The starting design is a 124-residue nanobody directed at a MafI family immunity protein from Bernardetia, of which the sequence shown may be a single domain. Both chains are numbered sequentially, without an antibody numbering scheme.

Target: MIFSRKNETKNLINSIINQAANLGLSNQNIIEVKEFVEYNESGIALELIITQIYEYEIKINKSFYEDVERLAKKFKMEEDNYSFLIELITD

Starting design: QVQLQQSGGGLVQAGGSLRLSCAASGRTTGYNVYGWFRQAPGKEREFVGGIRRVPGRTTYADSVRGRFTISRDDAKATVYLQMNSLKPEDTAVYYCATYRGGGSVEIEEDYDIWGQGTQVTVSS

Folding the sequences together gives this model.
Amino acid sequence: MIFSRKNETKNLINSIINQAANLGLSNQNIIEVKEFVEYNESGIALELIITQIYEYEIKINKSFYEDVERLAKKFKMEEDNYSFLIELITD
Amino acid sequence: QVQLQQSGGGLVQAGGSLRLSCAASGRTTGYNVYGWFRQAPGKEREFVGGIRRVPGRTTYADSVRGRFTISRDDAKATVYLQMNSLKPEDTAVYYCATYRGGGSVEIEEDYDIWGQGTQVTVSS
Repeated sequence: MIFSRKNETKNLINSIINQAANLGLSNQNIIEVKEFVEYNESGIALELIITQIYEYEIKINKSFYEDVERLAKKFKMEEDNYSFLIELITD
Repeated sequence: QVQLQQSGGGLVQAGGSLRLSCAASGRTTGYNVYGWFRQAPGKEREFVGGIRRVPGRTTYADSVRGRFTISRDDAKATVYLQMNSLKPEDTAVYYCATYRGGGSVEIEEDYDIWGQGTQVTVSS
């Protein structure tokens, strides 16, 4: 019997959320993002994180960017929908 | 739960200008892509232009490039279509639309929230 496992995507989005909170994403955005994950809208959750980090010019590290990129590729997002975050990497 | 309310439009002489507005209300969180489409009588609906609010990138159909400009006012949750140098061929019902996610701005099938439509008539 083969079981399909989807926990890896959920673990990655939850890790990204925790990192975003520590980087300074607002509590209101964190609440909204977690709500999207709860309703199986993790693609929307990721896009919200990306756009709010950029709009508020929140500085990030390379590790965070790499996690975002990995999940974005899993969701088949076009590269130009997240690659602008490179401007905000400070390490 | 998000709604789009369009305004603007009407009758204008060839060479004239109009500005269409698309105001989003309700839960706008997650809606970063806004598109303008139009449908002339007897024709299929076609892409006019779109905007990714973040990082502020616009895309236009070739037929309107240089004449139409999309802008936004984030405080009012409103997207605008400024239409200059209008031609009779621009006569159509114009629709604004949005969707959540990271897809292309020009793929009509990705859009799930649509405004009610606004008639634009350009007389010669």

The nanobody sits against a mostly helical surface. In CDR1, T29 and N32 rest on target F36 and T51, respectively. In CDR2, V54 and P55 cover target Y54 and F84, R52 hydrogen-bonds to target N81, and R53 and R57 form salt bridges with target E55 and D80. In CDR3, R100 lies against target F36 and I44, while the backbones of G101 and G102 hydrogen-bond to target E47. Every structure and every statement about binding here comes from computation, not measurement.

Judged against the starting design, V54E in CDR2 confers greatly diminished predicted binding. Valine packs against target T51, Y54 and F84, whereas the variant has no reliable pose. A carboxylate is probably costly to bury in this largely nonpolar patch, especially near target E55.

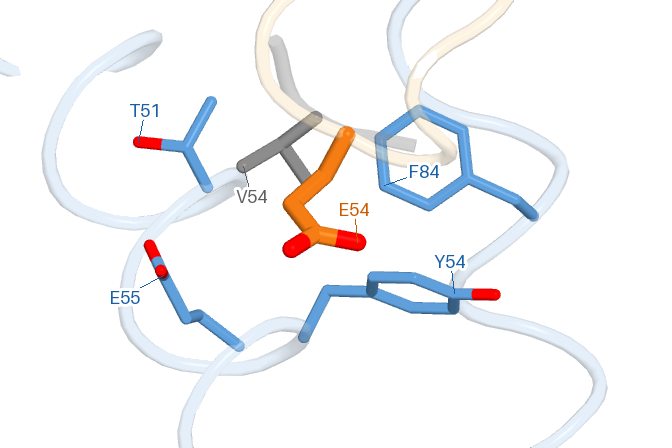
V54E laid onto the earlier pose near target T51, Y54, E55 and F84, with the old side chain gray, the new one orange and target residues blue. The close-ups each come from a single predicted structure, whose polar contacts are dashed; a bond that most other predictions lack is treated as absent in the text.

For the R52L/R53N variant, binding probably deteriorates sharply. These CDR2 arginines supplied the hydrogen bond to target N81 and the salt bridge to target E55, and without them no dependable complex emerges. Losing two positive charges beside an acidic surface is a plausible cause, although their shares cannot be separated.

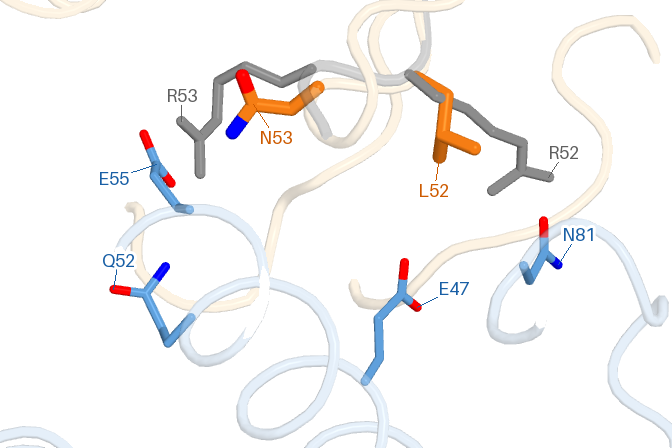
R52L and R53N laid onto the earlier pose near target E47, Q52, E55 and N81.

When introduced together, R27Y in CDR1 and R52T severely impair predicted binding. R27 only grazed target E35, while R52 bonded to target N81, and the variant cannot be placed with confidence. Threonine is probably too short to replace that arginine, but the tyrosine may also contribute.

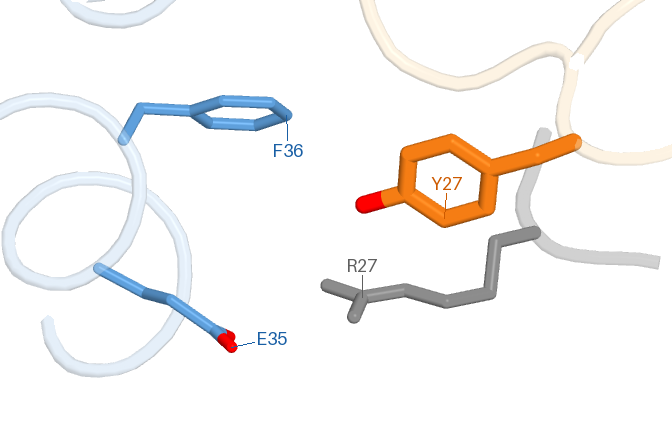
R27Y with target E35 and F36.

T29I in CDR1 seems to help binding in the model. Threonine rested on target F36, whereas isoleucine packs against target E32 and L48, and binder R57 gains packing on target D80. The larger, nonpolar side chain probably suits the leucine and the aliphatic part of the glutamate. This design becomes the current lead.

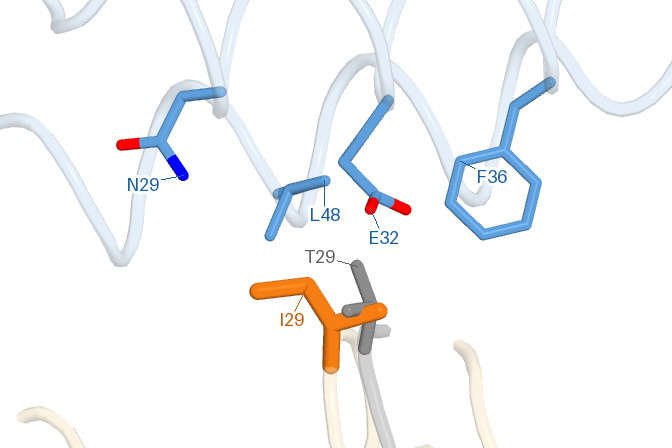
T29I with target N29, E32, F36 and L48.

Relative to the current lead, R100N in CDR3 confers much weaker predicted binding. Asparagine still touches target I44 but no longer reaches target F36, and a salt bridge that the lead makes between binder R27 and target E35 disappears. Arginine's length and charge may both matter on this acidic surface. The lead keeps R100.

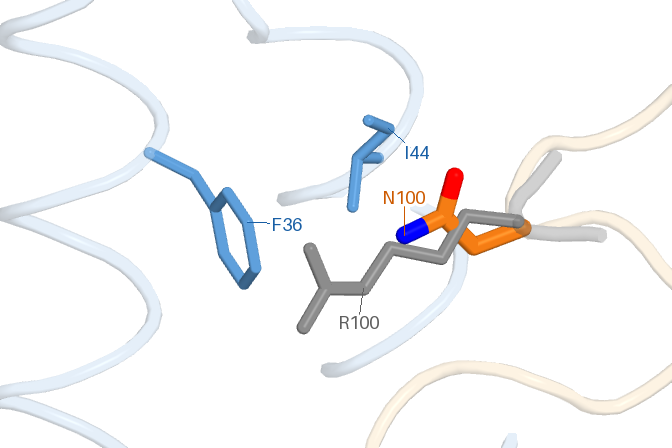
R100N with target F36 and I44.

With P55E and R57M in CDR2, binding probably deteriorates steeply, and no credible pose remains. P55 lay against target Y54 and F84, while R57 engaged target D80 through a salt bridge, packing and a bond to its backbone, and also bonded to target N81. Glutamate is a poor match for aromatic rings and methionine cannot pair with a charge, so either could be responsible.

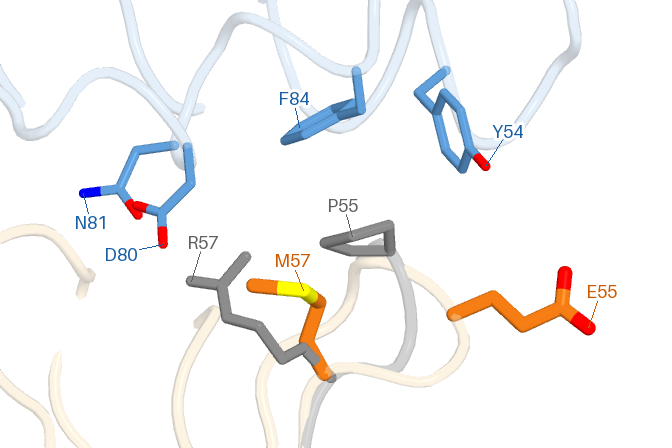
P55E and R57M laid onto the earlier pose near target Y54, D80, N81 and F84.

On its own, R52Y strongly impairs predicted binding. In the current lead, R52 forms a salt bridge with target E47 and a hydrogen bond to target N81, whereas the variant's placement is uncertain. This single mutation suggests that the site prefers a flexible, positively charged donor to a rigid, neutral ring.

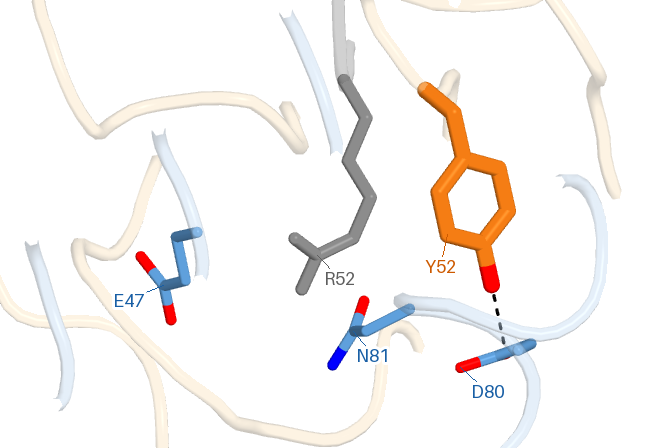
R52Y with target E47, D80 and N81.

The pair I29T and V54Y seems to hurt modelled binding badly. I29 packed on target E32 and L48, and V54 on target T51, Y54, E55 and F84, but the variant finds no convincing pose. The reversion undoes an earlier gain, yet threonine was compatible with the starting pose, so crowding by the tyrosine is a likely additional factor.

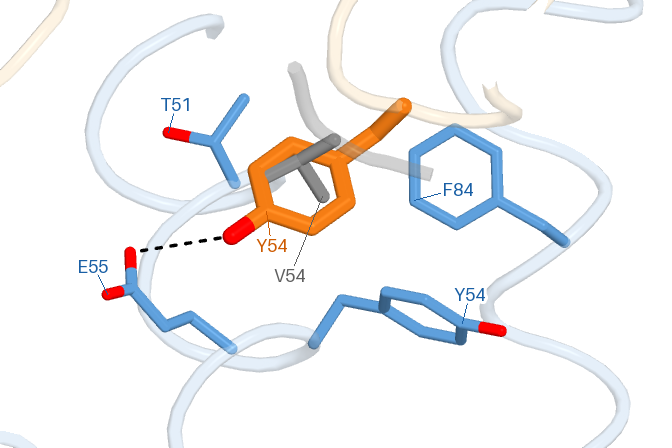
V54Y with target T51, Y54, E55 and F84.

Compared with the current lead, E106L with Y111S confers far poorer predicted binding. Neither CDR3 position holds a steady target contact before or after. Elsewhere, hydrogen bonds are lost between binder R57 and the backbone of target D80, binder G101 and target E47, and binder G102 and target N81. The effect appears indirect, perhaps through the shape of CDR3.

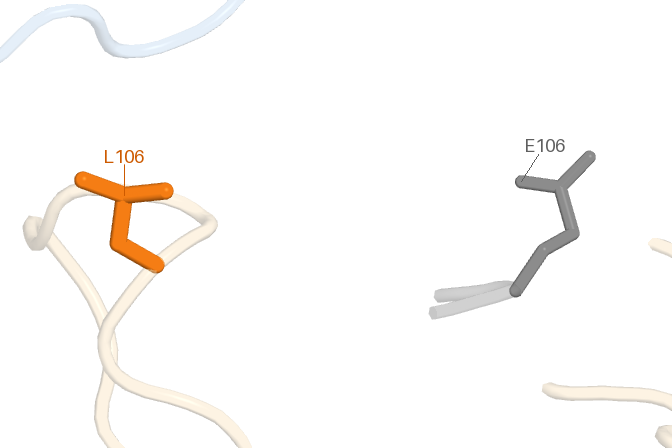
E106L with the old binder laid onto the new pose and no target residue close enough to draw.

For the R53K/R57S variant, binding probably deteriorates. The arginines paired with target E55 and D80, and neither replacement keeps a stable contact, even though lysine retains the charge. Binder R52 picks up a salt bridge to target D80, but R100 leaves target F36 and G102 loses its bond to target N81. The new bridge apparently compensates only in part.

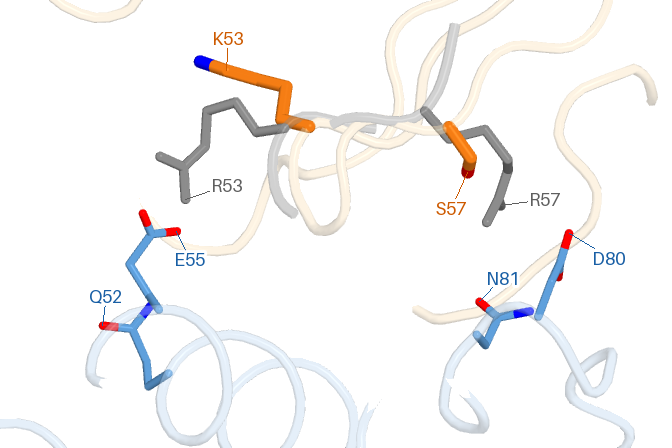
R53K and R57S with target Q52, E55, D80 and N81.

Introducing R53T with S104P in CDR3 greatly impairs predicted binding. The salt bridge to target E55 and a faint contact with target E78 both vanish. Binder N32 gains a hydrogen bond to target E47, but G101 and G102 lose theirs, and R27 parts from target E35. Lost charge and a distorted CDR3 backbone are both possible causes.

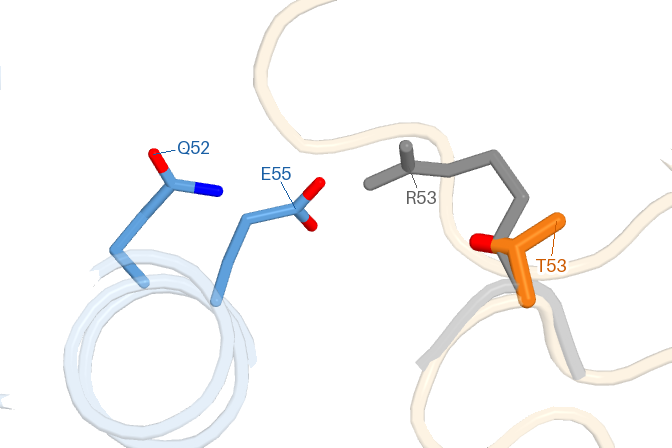
R53T with target Q52 and E55.

The combination of R27P, G30P and G102A seems to help predicted binding. In CDR1, P27 gives up the salt bridge to target E35, and position 30 shifts its light touch from target L48 to Q52. In CDR3, A102 loses the backbone bond to target E47, keeps the one to N81 and adds packing on M77. Binder I29 also gains contacts with target N29 and Q52. Added packing and stiffer loops may explain the gain, although no mutation is isolated. All three enter the current lead.

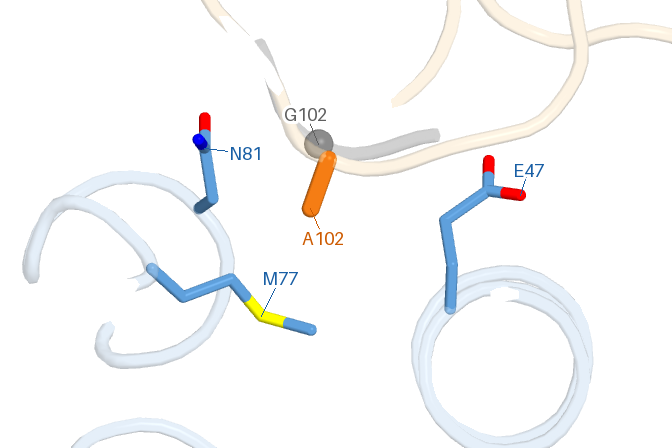
G102A with target E47, M77 and N81.

Judged against this new lead, R52Y again confers greatly diminished predicted binding, with no trustworthy pose. Here the arginine bonds only to target N81. The repeat suggests that tyrosine's bulk or lack of charge is a problem even when there is no salt bridge to lose.

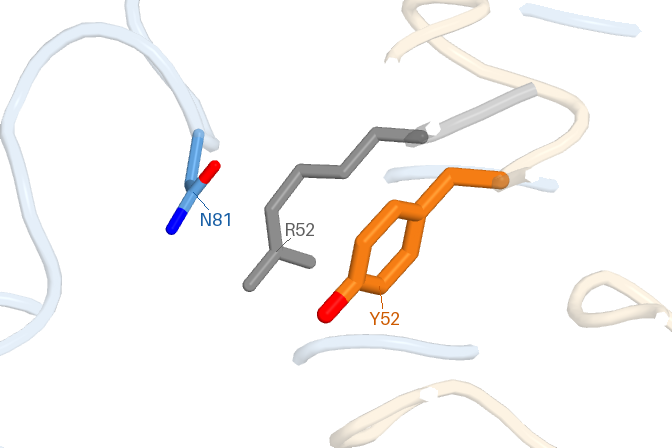
R52Y with target N81.

With I29S and Y99G, binding probably falls steeply. Isoleucine packed on target N29, E32, L48 and Q52, whereas serine only brushes the last two. Position 99 in CDR3 has no lasting contact in either form. Binder N32 and R52 gain polar contacts with target E47, and framework D74 moves away from the like charge of target E55, but V54 also leaves E55 and A102 loses its bond to target N81. Reduced packing and a looser CDR3 could each contribute.

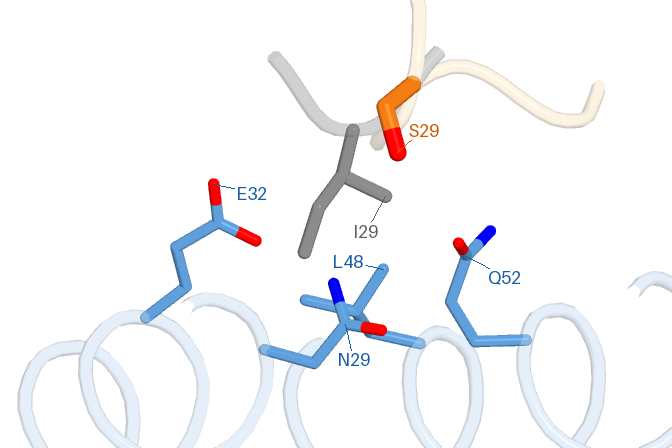
I29S with target N29, E32, L48 and Q52.

Together, T28A, R57E and R100F severely impair predicted binding and leave the pose unresolved. T28 in CDR1 only skimmed target Q28 and E32, R57 paired with target D80, and R100 packed on target I44. Placing glutamate opposite an aspartate is the most obvious liability, although it is not tested alone.

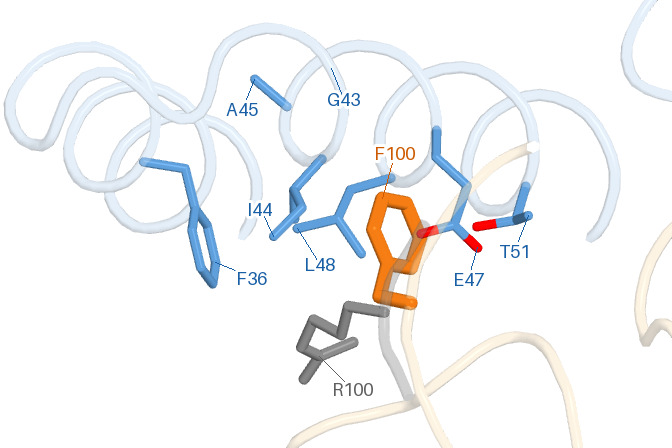
R100F laid onto the earlier pose near target F36, I44, E47 and L48.

P30D with A102P seems to help binding in the model. P30 only grazed target Q52, whereas D30 packs on target F36. P102 keeps the contact with target M77 and adds G43, while giving up the backbone bond to N81. Binder S104 gains a hydrogen bond to target E78, and I29 loses target N29 and E32. The proline ring may fill this spot better while steadying CDR3. Both mutations pass into the current lead.

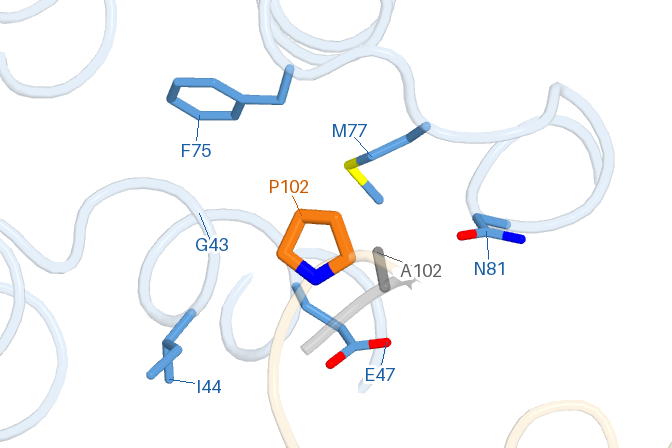
A102P with target G43, I44, E47, F75, M77 and N81.

Against that lead, the set I29Q, R53Y and R100V confers far weaker predicted binding. Q29 loses the packing on target L48 and Q52, and Y53 the salt bridge to target E55, while V100 still touches target I44. Binder R52 replaces R57 as the partner of target D80, and D30 and N32 come away from target F36 and T51. The loss is spread too widely to assign to one mutation.

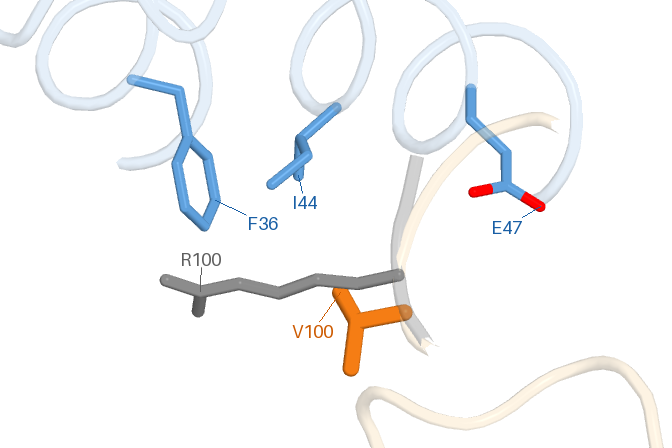
R100V with target F36, I44 and E47.

For the P102G variant, binding probably deteriorates sharply. Glycine restores the backbone bond to target N81, and binder R57 gains one to the backbone of target D80, but packing on target G43 and M77 is lost, as is the bond from binder S104 to target E78. This isolates the proline and suggests that, in this background, its packing and rigidity outweigh the recovered hydrogen bonds.

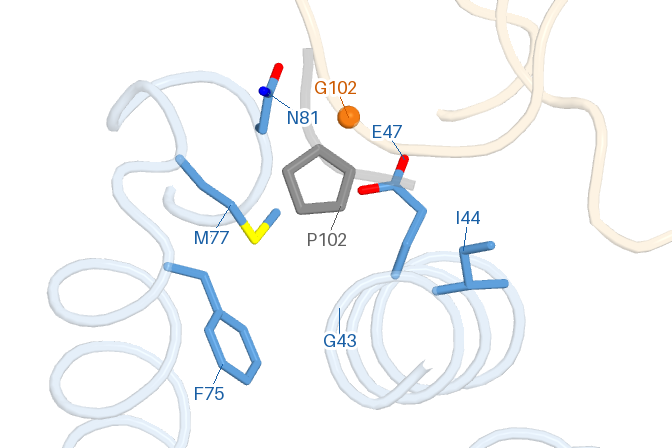
P102G with target G43, I44, E47, F75, M77 and N81.

When combined, P55K, G101L and S104G greatly impair predicted binding, and no reliable pose is found. P55 covered target Y54 and F84, the G101 backbone bonded to target E47, and S104 bonded to target E78. Lysine may suit the aromatic patch poorly and leucine may crowd the backbone approach, but the effects are not separated.

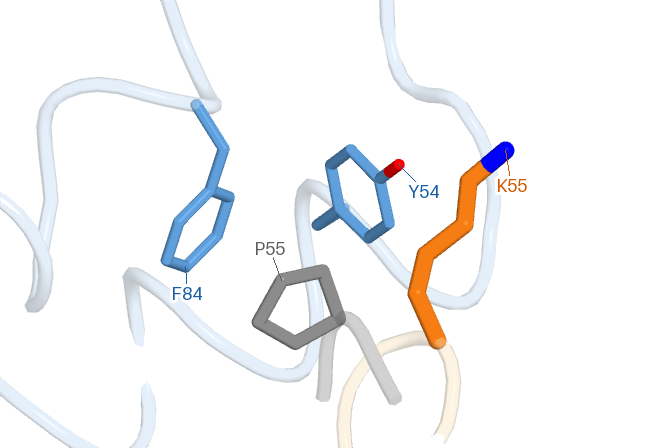
P55K laid onto the earlier pose near target Y54 and F84.

The best design overall carries R27P, T29I, G30D and G102P. Its predicted binding is far better than that of the start, and its interface is modelled with confidence.

Final design: QVQLQQSGGGLVQAGGSLRLSCAASGPTIDYNVYGWFRQAPGKEREFVGGIRRVPGRTTYADSVRGRFTISRDDAKATVYLQMNSLKPEDTAVYYCATYRGPGSVEIEEDYDIWGQGTQVTVSS

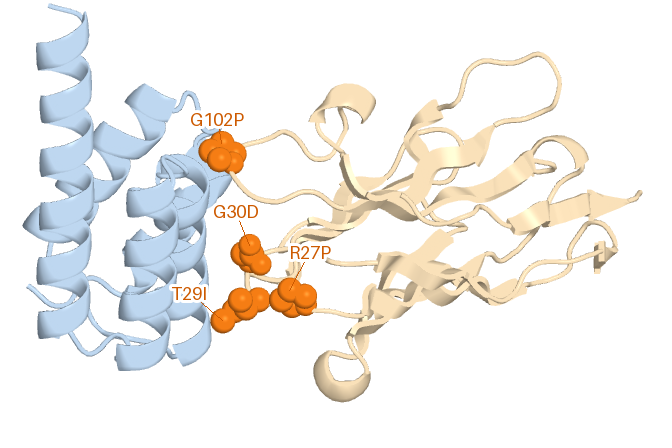
The final complex, with the target pale blue, the binder pale orange and side chains that differ from the start as orange spheres.

For this target, the predictions favor compact nonpolar side chains surrounded by arginines. Binder V54 and P55 cover target Y54 and F84, I29 packs on target L48 and Q52, and P102 fits against target G43 and M77. R53 and R57 pair with target E55 and D80, and R100 lies on target I44. R52 appears worth keeping although it has no steady contact in the final model, since every design replacing it fares much worse. D30, N32, the G101 backbone and S104 add contacts with target F36, T51, E47 and E78, respectively, though none is tested alone.

Single mutations argue most clearly against glutamate at binder position 54, tyrosine at 52, asparagine at 100 and a return to glycine at 102. Combined mutations also caution against polar residues at 29, charges at 55, removing the arginines at 53 and 57, and altering CDR3 residues such as Y99, E106 and Y111, which may support the loop without touching the target.